A binder at this site has to cope with a largely β-strand surface that mixes hydrophobic and aromatic side chains with lysines and aspartates. The problem is to cover the greasy parts without burying a charge or a backbone polar group that has no partner. The target is a DUF2147 domain-containing protein from Marinilabiliaceae, and the binder is a 94-residue minibinder.

Target sequence: MKKYLLSFALLLFTLASFGQKNTRIIGTWLTQDGDSKVSISQDADGTFVGQIIWLKNPTEENGSHKLDKHNPDEDLQKRKIIGLNILERFTYNDDEGEWTNGTIYDPKSGNTYKCYMWFDGNPNKLQVKGYIGFSLIGKKVSWTRVVGDA

Starting binder: MKIKLTKKQKEFEKIDKLILKAIDEIYDENGDEIIEEYAKKLKEKTDLDITEKDIERLKEFYRKLKEDGNLREGMEELVKELRNLFFFMEDPEN

Here is the predicted structure of the unmutated complex.
């Protein structure tokens, strides 16, 4: 009896791991315009965050690194765009099948938007919608999963 | 100091005129109809994701603001959010 208890516990652990719907968003995503890649991961508090890890054009014409120059906080304008956390505080809503409650920061404009994300049956196409919170009127882009096996 | 409008900023100016006209008209008697008319125009003329459910929520928001006596301030904040949303994931300098 005890010799099967460990094997049964390992089976339960693996089945629980396969049932996690909220981790489908984890990965590297190419933005709709193809200009950047965002790495989405789960933070220690269970929320999801996204960081720019790659830019198609990481430098200005003069060779200097692209900076967060449009940030409304002048103290933050000198930081590189590569490395920025642009998705913050997302939680998974299992009833709706969406990652919600978070924000997206757009360094091209310096604007921060309320945001939610979801899949439409293609696990490699992430829908990202910035919106006005009371009406859900918004604007949607689609990000493509980067399959990085080489 | 130079003032040069990008292609995106020129497109925004056309949409901004529609928004400002809607704001002026919404203070009139037919706010629900005005909201529906301009929301449909925005849906037609922009890439904003506006559903029929969104339009109904916007009417409810308008009615609540009117009931609370906050119509002008609430609509001005809505317009600010719409203007920012127009540039969502776009380069405003392109």
């Amino acid at each position: 009896m005890k010799k099967y208890l460990l094997s049964f516990a390992l089976l339960l652990f693996t089945l629980a791991s396969f049932g996690q719907k909220n981790t489908r968003i984890i990965g590297t995503w190419l933005t709709q315009d193809g200009d950047s890649k965002v790495s989405i991961s789960q933070d220690a508090d269970g929320t999801f965050v996204g960081q720019i890890i790659w830019l198609k054009n990481p430098t200005e014409e003069n060779g200097s690194h692209k900076l967060d120059k449009h940030n409304p906080d002048e103290d933050l304008q000198k930081r590189k765009i590569i490395g920025l956390n642009i998705l913050e505080r997302f939680t998974y809503n299992d009833d709706e099948g969406e990652w919600t409650n978070g924000t997206i920061y757009d360094p091209k404009s310096g604007n921060t938007y309320k945001c939610y994300m979801w899949f439409d049956g293609n696990p490699n196409k992430l829908q990202v919608k910035g919106y006005i919170g009371f009406s859900l009127i918004g604007k949607k882009v689609s990000w493509t999963r980067v399959v990085g096996d080489a | 100091m130079k003032i040069k409008l990008t292609k995106k900023q020129k497109e925004f100016e056309k949409i901004d005129k529609l928004i400002l006209k809607a704001i002026d008209e919404i203070y009139d008697e037919n706010g629900d109809e005005i909201i529906e008319e301009y929301a449909k125009k925005l849906k037609e003329k922009t890439d904003l994701d506006i559903t029929e459910k969104d339009i109904e929520r916007l009417k409810e928001f308008y009615r609540k603001l009117k009931e609370d006596g906050n119509l002008r301030e609430g609509m001005e904040e809505l317009v600010k959010e719409l203007r920012n949303l127009f540039f969502f994931m776009e380069d405003p300098e392109n």

All structures and binding effects here come from computation, with no measurement behind them. Mutations are always in the binder, and each variant is built on the current lead and compared with it. The first lead is the starting design, which the modelling cannot place on the target with confidence.

F87Y, in helix 4, is predicted to be deleterious. It adds a hydroxyl to an aromatic ring, but neither version has a dependable pose, so contacts cannot say why it does worse.

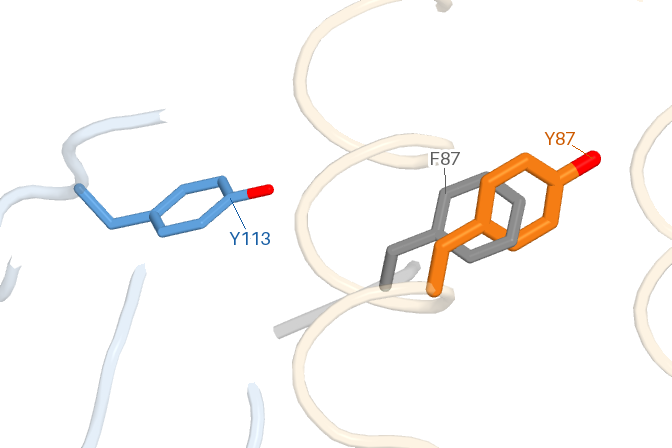
F87Y near the target's Tyr113, with the old side chain in gray, the new one in orange and target residues in blue. Dashes in these pictures mark polar contacts in a single prediction; the text follows the consensus of the predictions, so the two can differ.

The variant combining I50L, R57L and L85F ranks lower. It reshapes a loop side chain, removes a charge from helix 3 and puts a ring on helix 4. The binding mode stays uncertain, and the three effects cannot be separated.

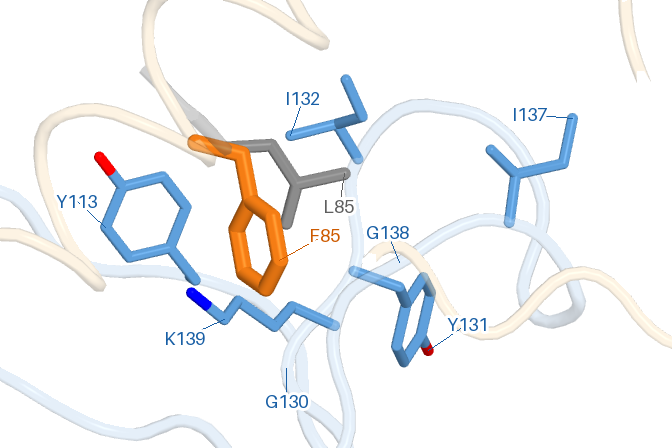
L85F with the target's Tyr113, Gly130 to Ile132 and Ile137 to Lys139.

With L48Y, D49L and F88V, predicted affinity falls. These loop mutations add one ring, remove another and replace an acid with a hydrophobe, still without settling the binder in a credible position.

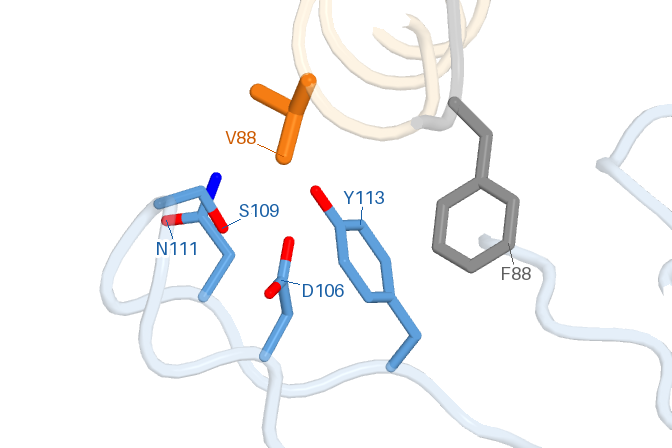
F88V near the target's Asp106, Ser109, Asn111 and Tyr113, with the old binder laid onto the new pose.

L48I alone also ranks lower. Moving the branch point closer to the backbone can restrict a loop, but there are no reliable contacts to test that idea against. The starting design remains the current lead.

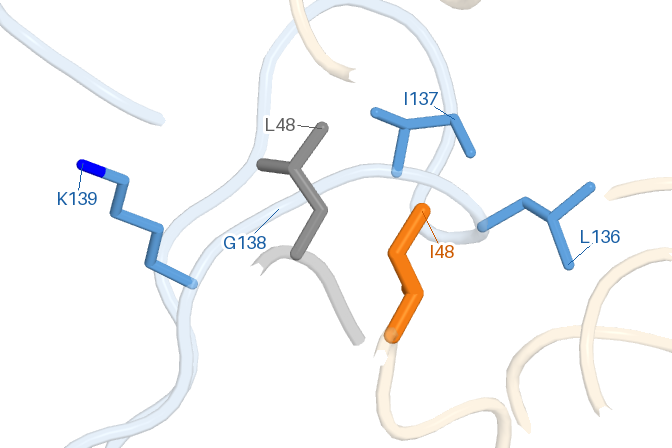
L48I beside the target's Leu136 to Lys139.

D49E is predicted to be beneficial. A confident pose now appears, in which the binder's loop residue Glu49 forms a salt bridge with the target's Lys129 and a backbone-to-backbone hydrogen bond with its Gly138. The charge is unchanged, so the likely advantage is reach: one extra methylene can bring the carboxylate up to the lysine. This variant becomes the current lead.

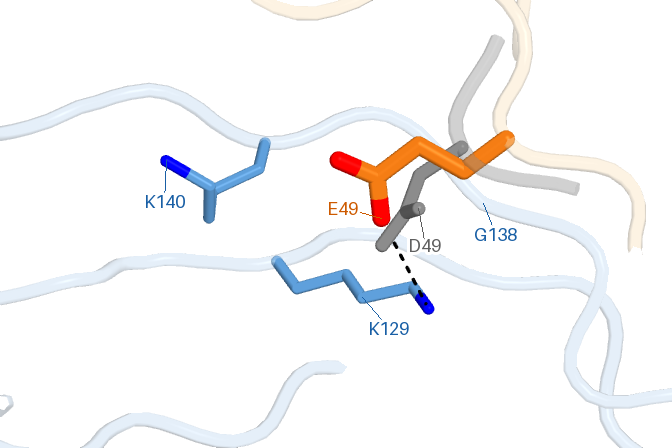
D49E with the target's Lys129, Gly138 and Lys140.

Under D47E and M89D, the modelled interface deteriorates sharply, and the pose is no longer trustworthy. In the lead, the binder's Asp47 packs and pairs with the target's Lys139. Its Met89, in the C-terminal loop, lies against the target's Ile104, Asp106 and Val141 and makes a backbone hydrogen bond to Asp106. An aspartate there would put a charge among hydrophobic groups and beside another acid. That is the more obvious suspect, although lengthening residue 47 may also hurt.

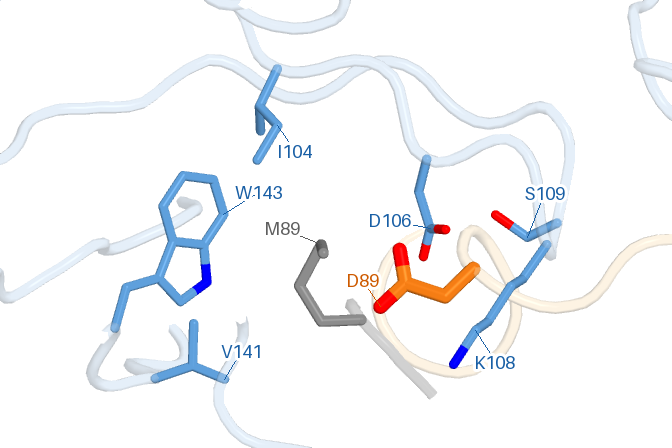
M89D laid onto the earlier design's pose, among the target's Ile104, Asp106, Lys108, Ser109, Val141 and Trp143.

D54G with F86P ranks far lower and leaves the binder without a defined placement. Asp54, in helix 3, rests on the target's Ile137 in the lead, while Phe86, in helix 4, makes a backbone hydrogen bond to the target's Lys139. Glycine offers no side chain for packing, proline has no amide hydrogen, and both tend to destabilize helices, so either could be responsible.

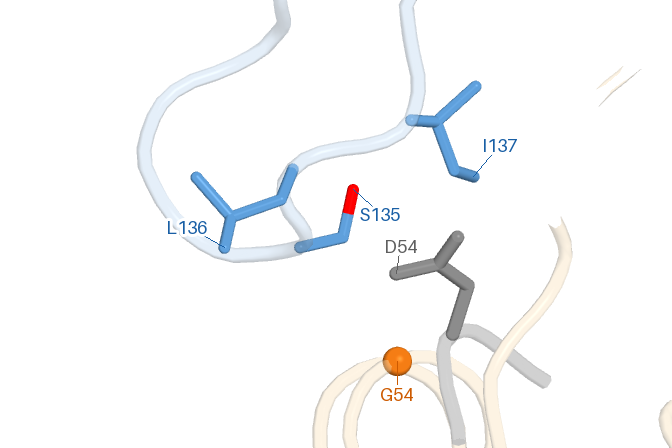
D54G laid onto the earlier design's pose, next to the target's Ser135, Leu136 and Ile137.

Together, F88M, M89F and E90D are predicted to be deleterious, with no convincing pose. The lead's Phe88 sits among the target's Ile104, Tyr113, Lys129, Gly130, Lys139 and Val141, Met89 covers the adjoining patch, and Glu90 pairs with Lys139. A flexible methionine may fill the Phe88 site less well than a flat ring, but three neighbouring changes prevent a firm assignment.

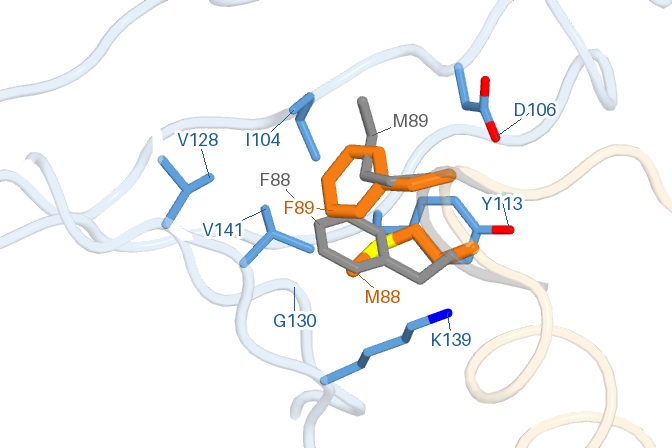
F88M and M89F against the target's Ile104, Asp106, Tyr113, Val128, Gly130, Lys139 and Val141.

With I34A, D54S and E90D, the modelled interface improves. Position 34, in helix 2, has no lasting target contact in either form. Ser54 exchanges the aspartate's packing on the target's Ile137 for a hydrogen bond to the backbone of its Ser135, a suitable job for a small hydroxyl. Asp90 loses the salt bridge to the target's Lys139 and only grazes the surface.

Elsewhere, the binder's Glu49 and Lys53 gain packing on the target's Lys129 and Leu136, respectively, and its Arg57 gains a hydrogen bond to the Gly133 backbone. The binder's Leu82 lets go of the target's Ile132, and its Asn84 of Asn111 and Tyr113. Better seating of helix 3 may outweigh those losses, though no mutation is isolated. All three carry forward.

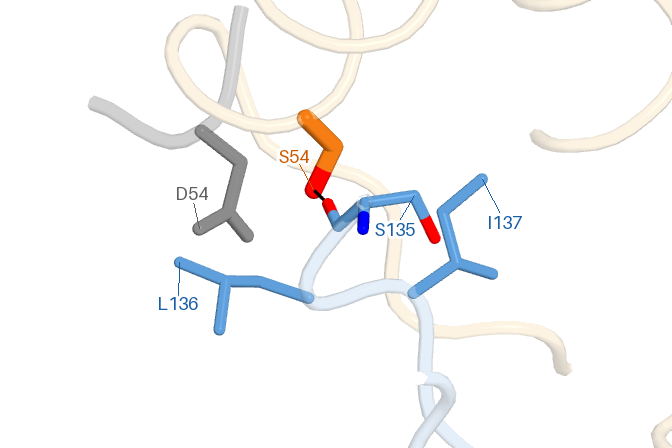
D54S beside the target's Ser135, Leu136 and Ile137.

R57N is predicted to be neutral. The binder's Arg57, in helix 3, hydrogen bonds to the backbone of the target's Gly133 and Phe134 and lies along Phe134, Ser135 and Leu136. Asparagine keeps the Phe134 hydrogen bond and the Ser135 contact, while the binder's Lys53 slips off Leu136. The retained contacts seem to be enough, but with no gain, arginine stays.

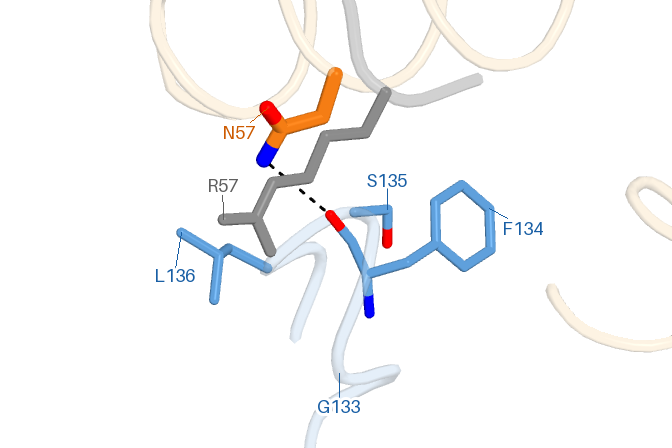
R57N along the target's Gly133 to Leu136.

Predicted affinity falls steeply with D47S, F86I and F88Y, and the pose becomes unreliable. Serine cannot replace Asp47's salt bridge to the target's Lys139. Isoleucine brings β-branching to position 86, whose backbone bonds to that same lysine, and tyrosine adds a hydroxyl where Phe88 packs into largely nonpolar surroundings. Any or all of these could contribute.

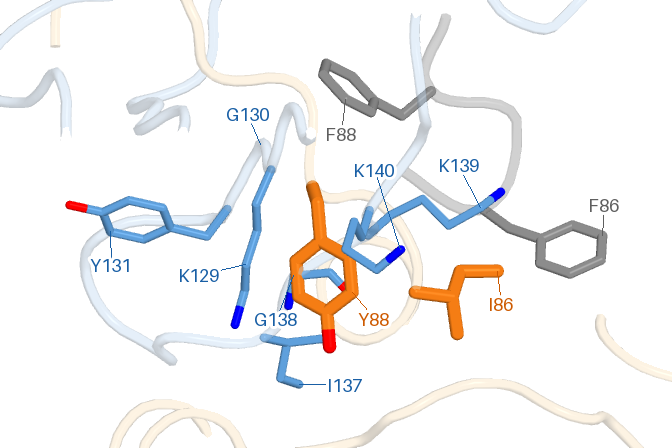
F88Y and F86I laid onto the earlier design's pose, with the target's Lys129 to Tyr131 and Ile137 to Lys140.

N84D plus M89F ranks higher. In helix 4, Asn84 only brushes the target, whereas Asp84 packs on its Ser109 and hydrogen bonds to its Asn111. Phe89 keeps methionine's packing on the target's Ile104 and Asp106 and extends it to the target's Thr31, Ile86 and Trp143, a patch that plausibly suits a broad ring. The backbone hydrogen bond from position 89 moves from Asp106 to the target's Asp33.

The binder's Asp90 also gains a salt bridge with Lys139, its Glu81 reaches the target's Ile132, and its Asp91 is no longer close to the like charge of the target's Asp35. The pair shares the credit and enters the current lead. M89F also appeared in a lower-ranked variant, alongside F88M, so its value may depend on its neighbours.

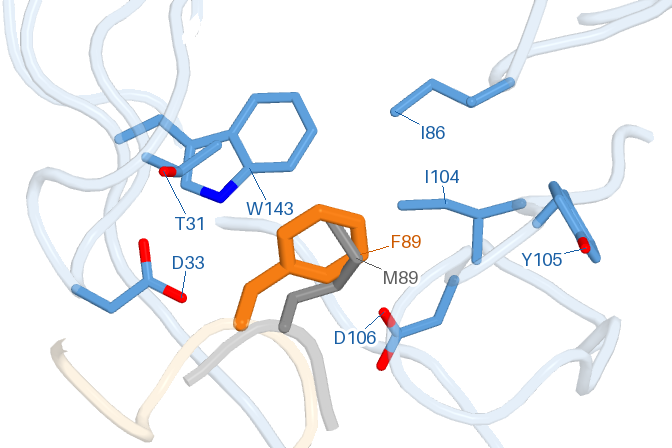
M89F among the target's Thr31, Asp33, Ile86, Ile104, Tyr105, Asp106 and Trp143.

K14E with R57N leaves predicted affinity about level. Position 14, in helix 1, makes no persistent target contact with either charge. The binder's Asn57 keeps the hydrogen bond to the target's Phe134 backbone but misses Leu136. New hydrogen bonds, from the binder's Ser54 and Asp90 to the target's Leu136 and Asp33, may offset the packing lost by the binder's Lys53 and Leu58. The lead is unchanged.

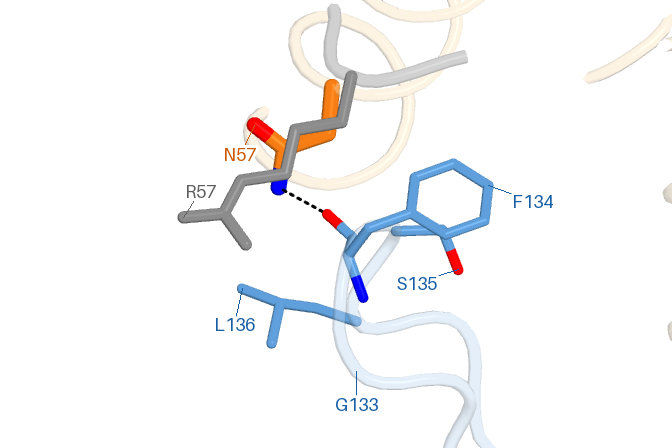
R57N facing the target's Gly133, Phe134, Ser135 and Leu136.

The modelled interface deteriorates with F86W, F89L and D91R. Trp86 preserves the backbone hydrogen bond to the target's Lys139, but Leu89 only skims the surface, losing the ring's broad packing and the backbone bond to the target's Asp33. Arg91 gives up Asp91's backbone bond to the target's Lys108. Farther along, the binder's Pro92 and Glu93 lose their packing on Asp33 and backbone bond to Asp35, respectively. The tail seems to loosen, perhaps from the smaller residue at 89, the reversed charge at 91, or both.

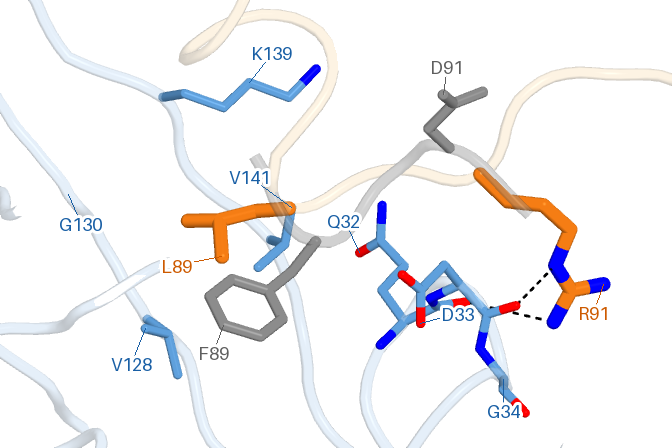
F89L and D91R near the target's Gln32 to Gly34, Val128, Gly130, Lys139 and Val141.

R57N by itself on the current lead ranks about the same and is not adopted. Asparagine again gives up the target's Leu136 while holding Ser135 and the Phe134 backbone. This suggests that arginine's length and charge add little here.

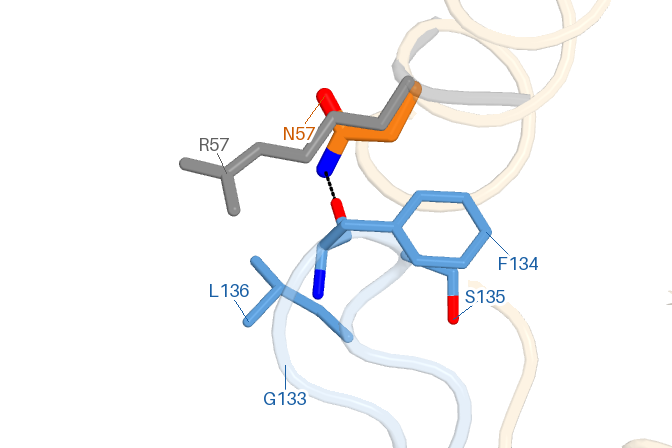
R57N next to the target's Gly133 to Leu136.

K14E with F86N is predicted to be strongly deleterious, and confidence in the pose is lost. Since K14E was tolerated alongside R57N, suspicion falls on position 86. Phe86's only steady target contact is its backbone hydrogen bond to Lys139, which asparagine could also make, so the contacts do not explain the drop. The ring may help hold the end of helix 4 in shape.

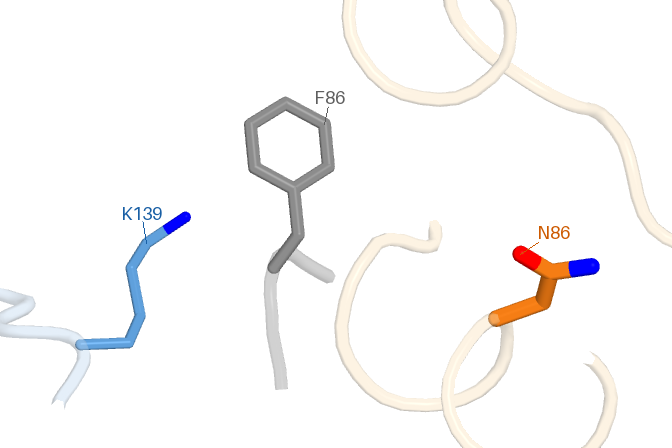
F86N laid onto the earlier design's pose, beside the target's Lys139.

The best design overall is the lead that emerged from N84D and M89F, which also carries I34A, D49E, D54S and E90D. It ranks far higher than the start and has a confident predicted interface.

Final binder: MKIKLTKKQKEFEKIDKLILKAIDEIYDENGDEAIEEYAKKLKEKTDLEITEKSIERLKEFYRKLKEDGNLREGMEELVKELRDLFFFFDDPEN

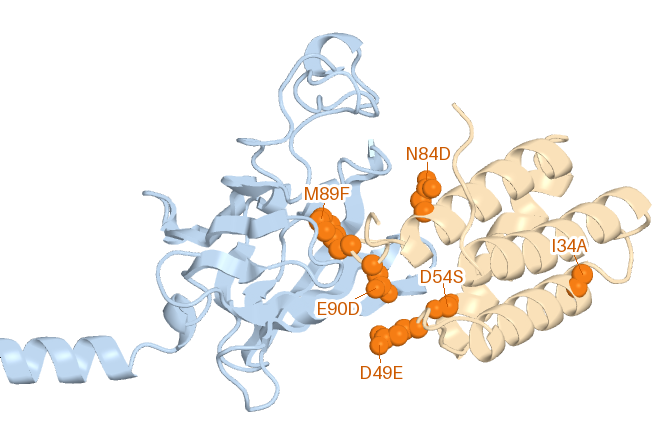
The final complex, with the target in pale blue, the binder in pale orange and side chains that differ from the start as orange spheres.

For this target, the predictions favor a hydrophobic centre bordered by acids. Binder positions 88 and 89 do best as phenylalanines, the first against the target's Ile104, Tyr113, Val128 and Val141, the second reaching its Ile86 and Trp143. The binder's Leu85 covers the target's Tyr113, Ile132 and Ile137, while its Ile50, Leu58, Phe61, Leu78 and Leu82 gather around the target's Phe134 and Ile137.

At the rim, the clearest single preference is for glutamate at binder position 49, paired with the target's Lys129. The binder's Asp47 and Asp90 meet the target's Lys139, Ser54 bonds to the Ser135 backbone, and Asp84 bonds to Asn111. Position 57 accepts either arginine or asparagine as a partner for the target's Phe134 backbone.

The predictions argue against replacing Phe86 or Phe88, putting an acid or a smaller hydrophobe at 89, disturbing Asp47, or placing glycine or proline in the contacting helices. Those warnings all come from variants with several mutations, so each is less certain than the preference at 49.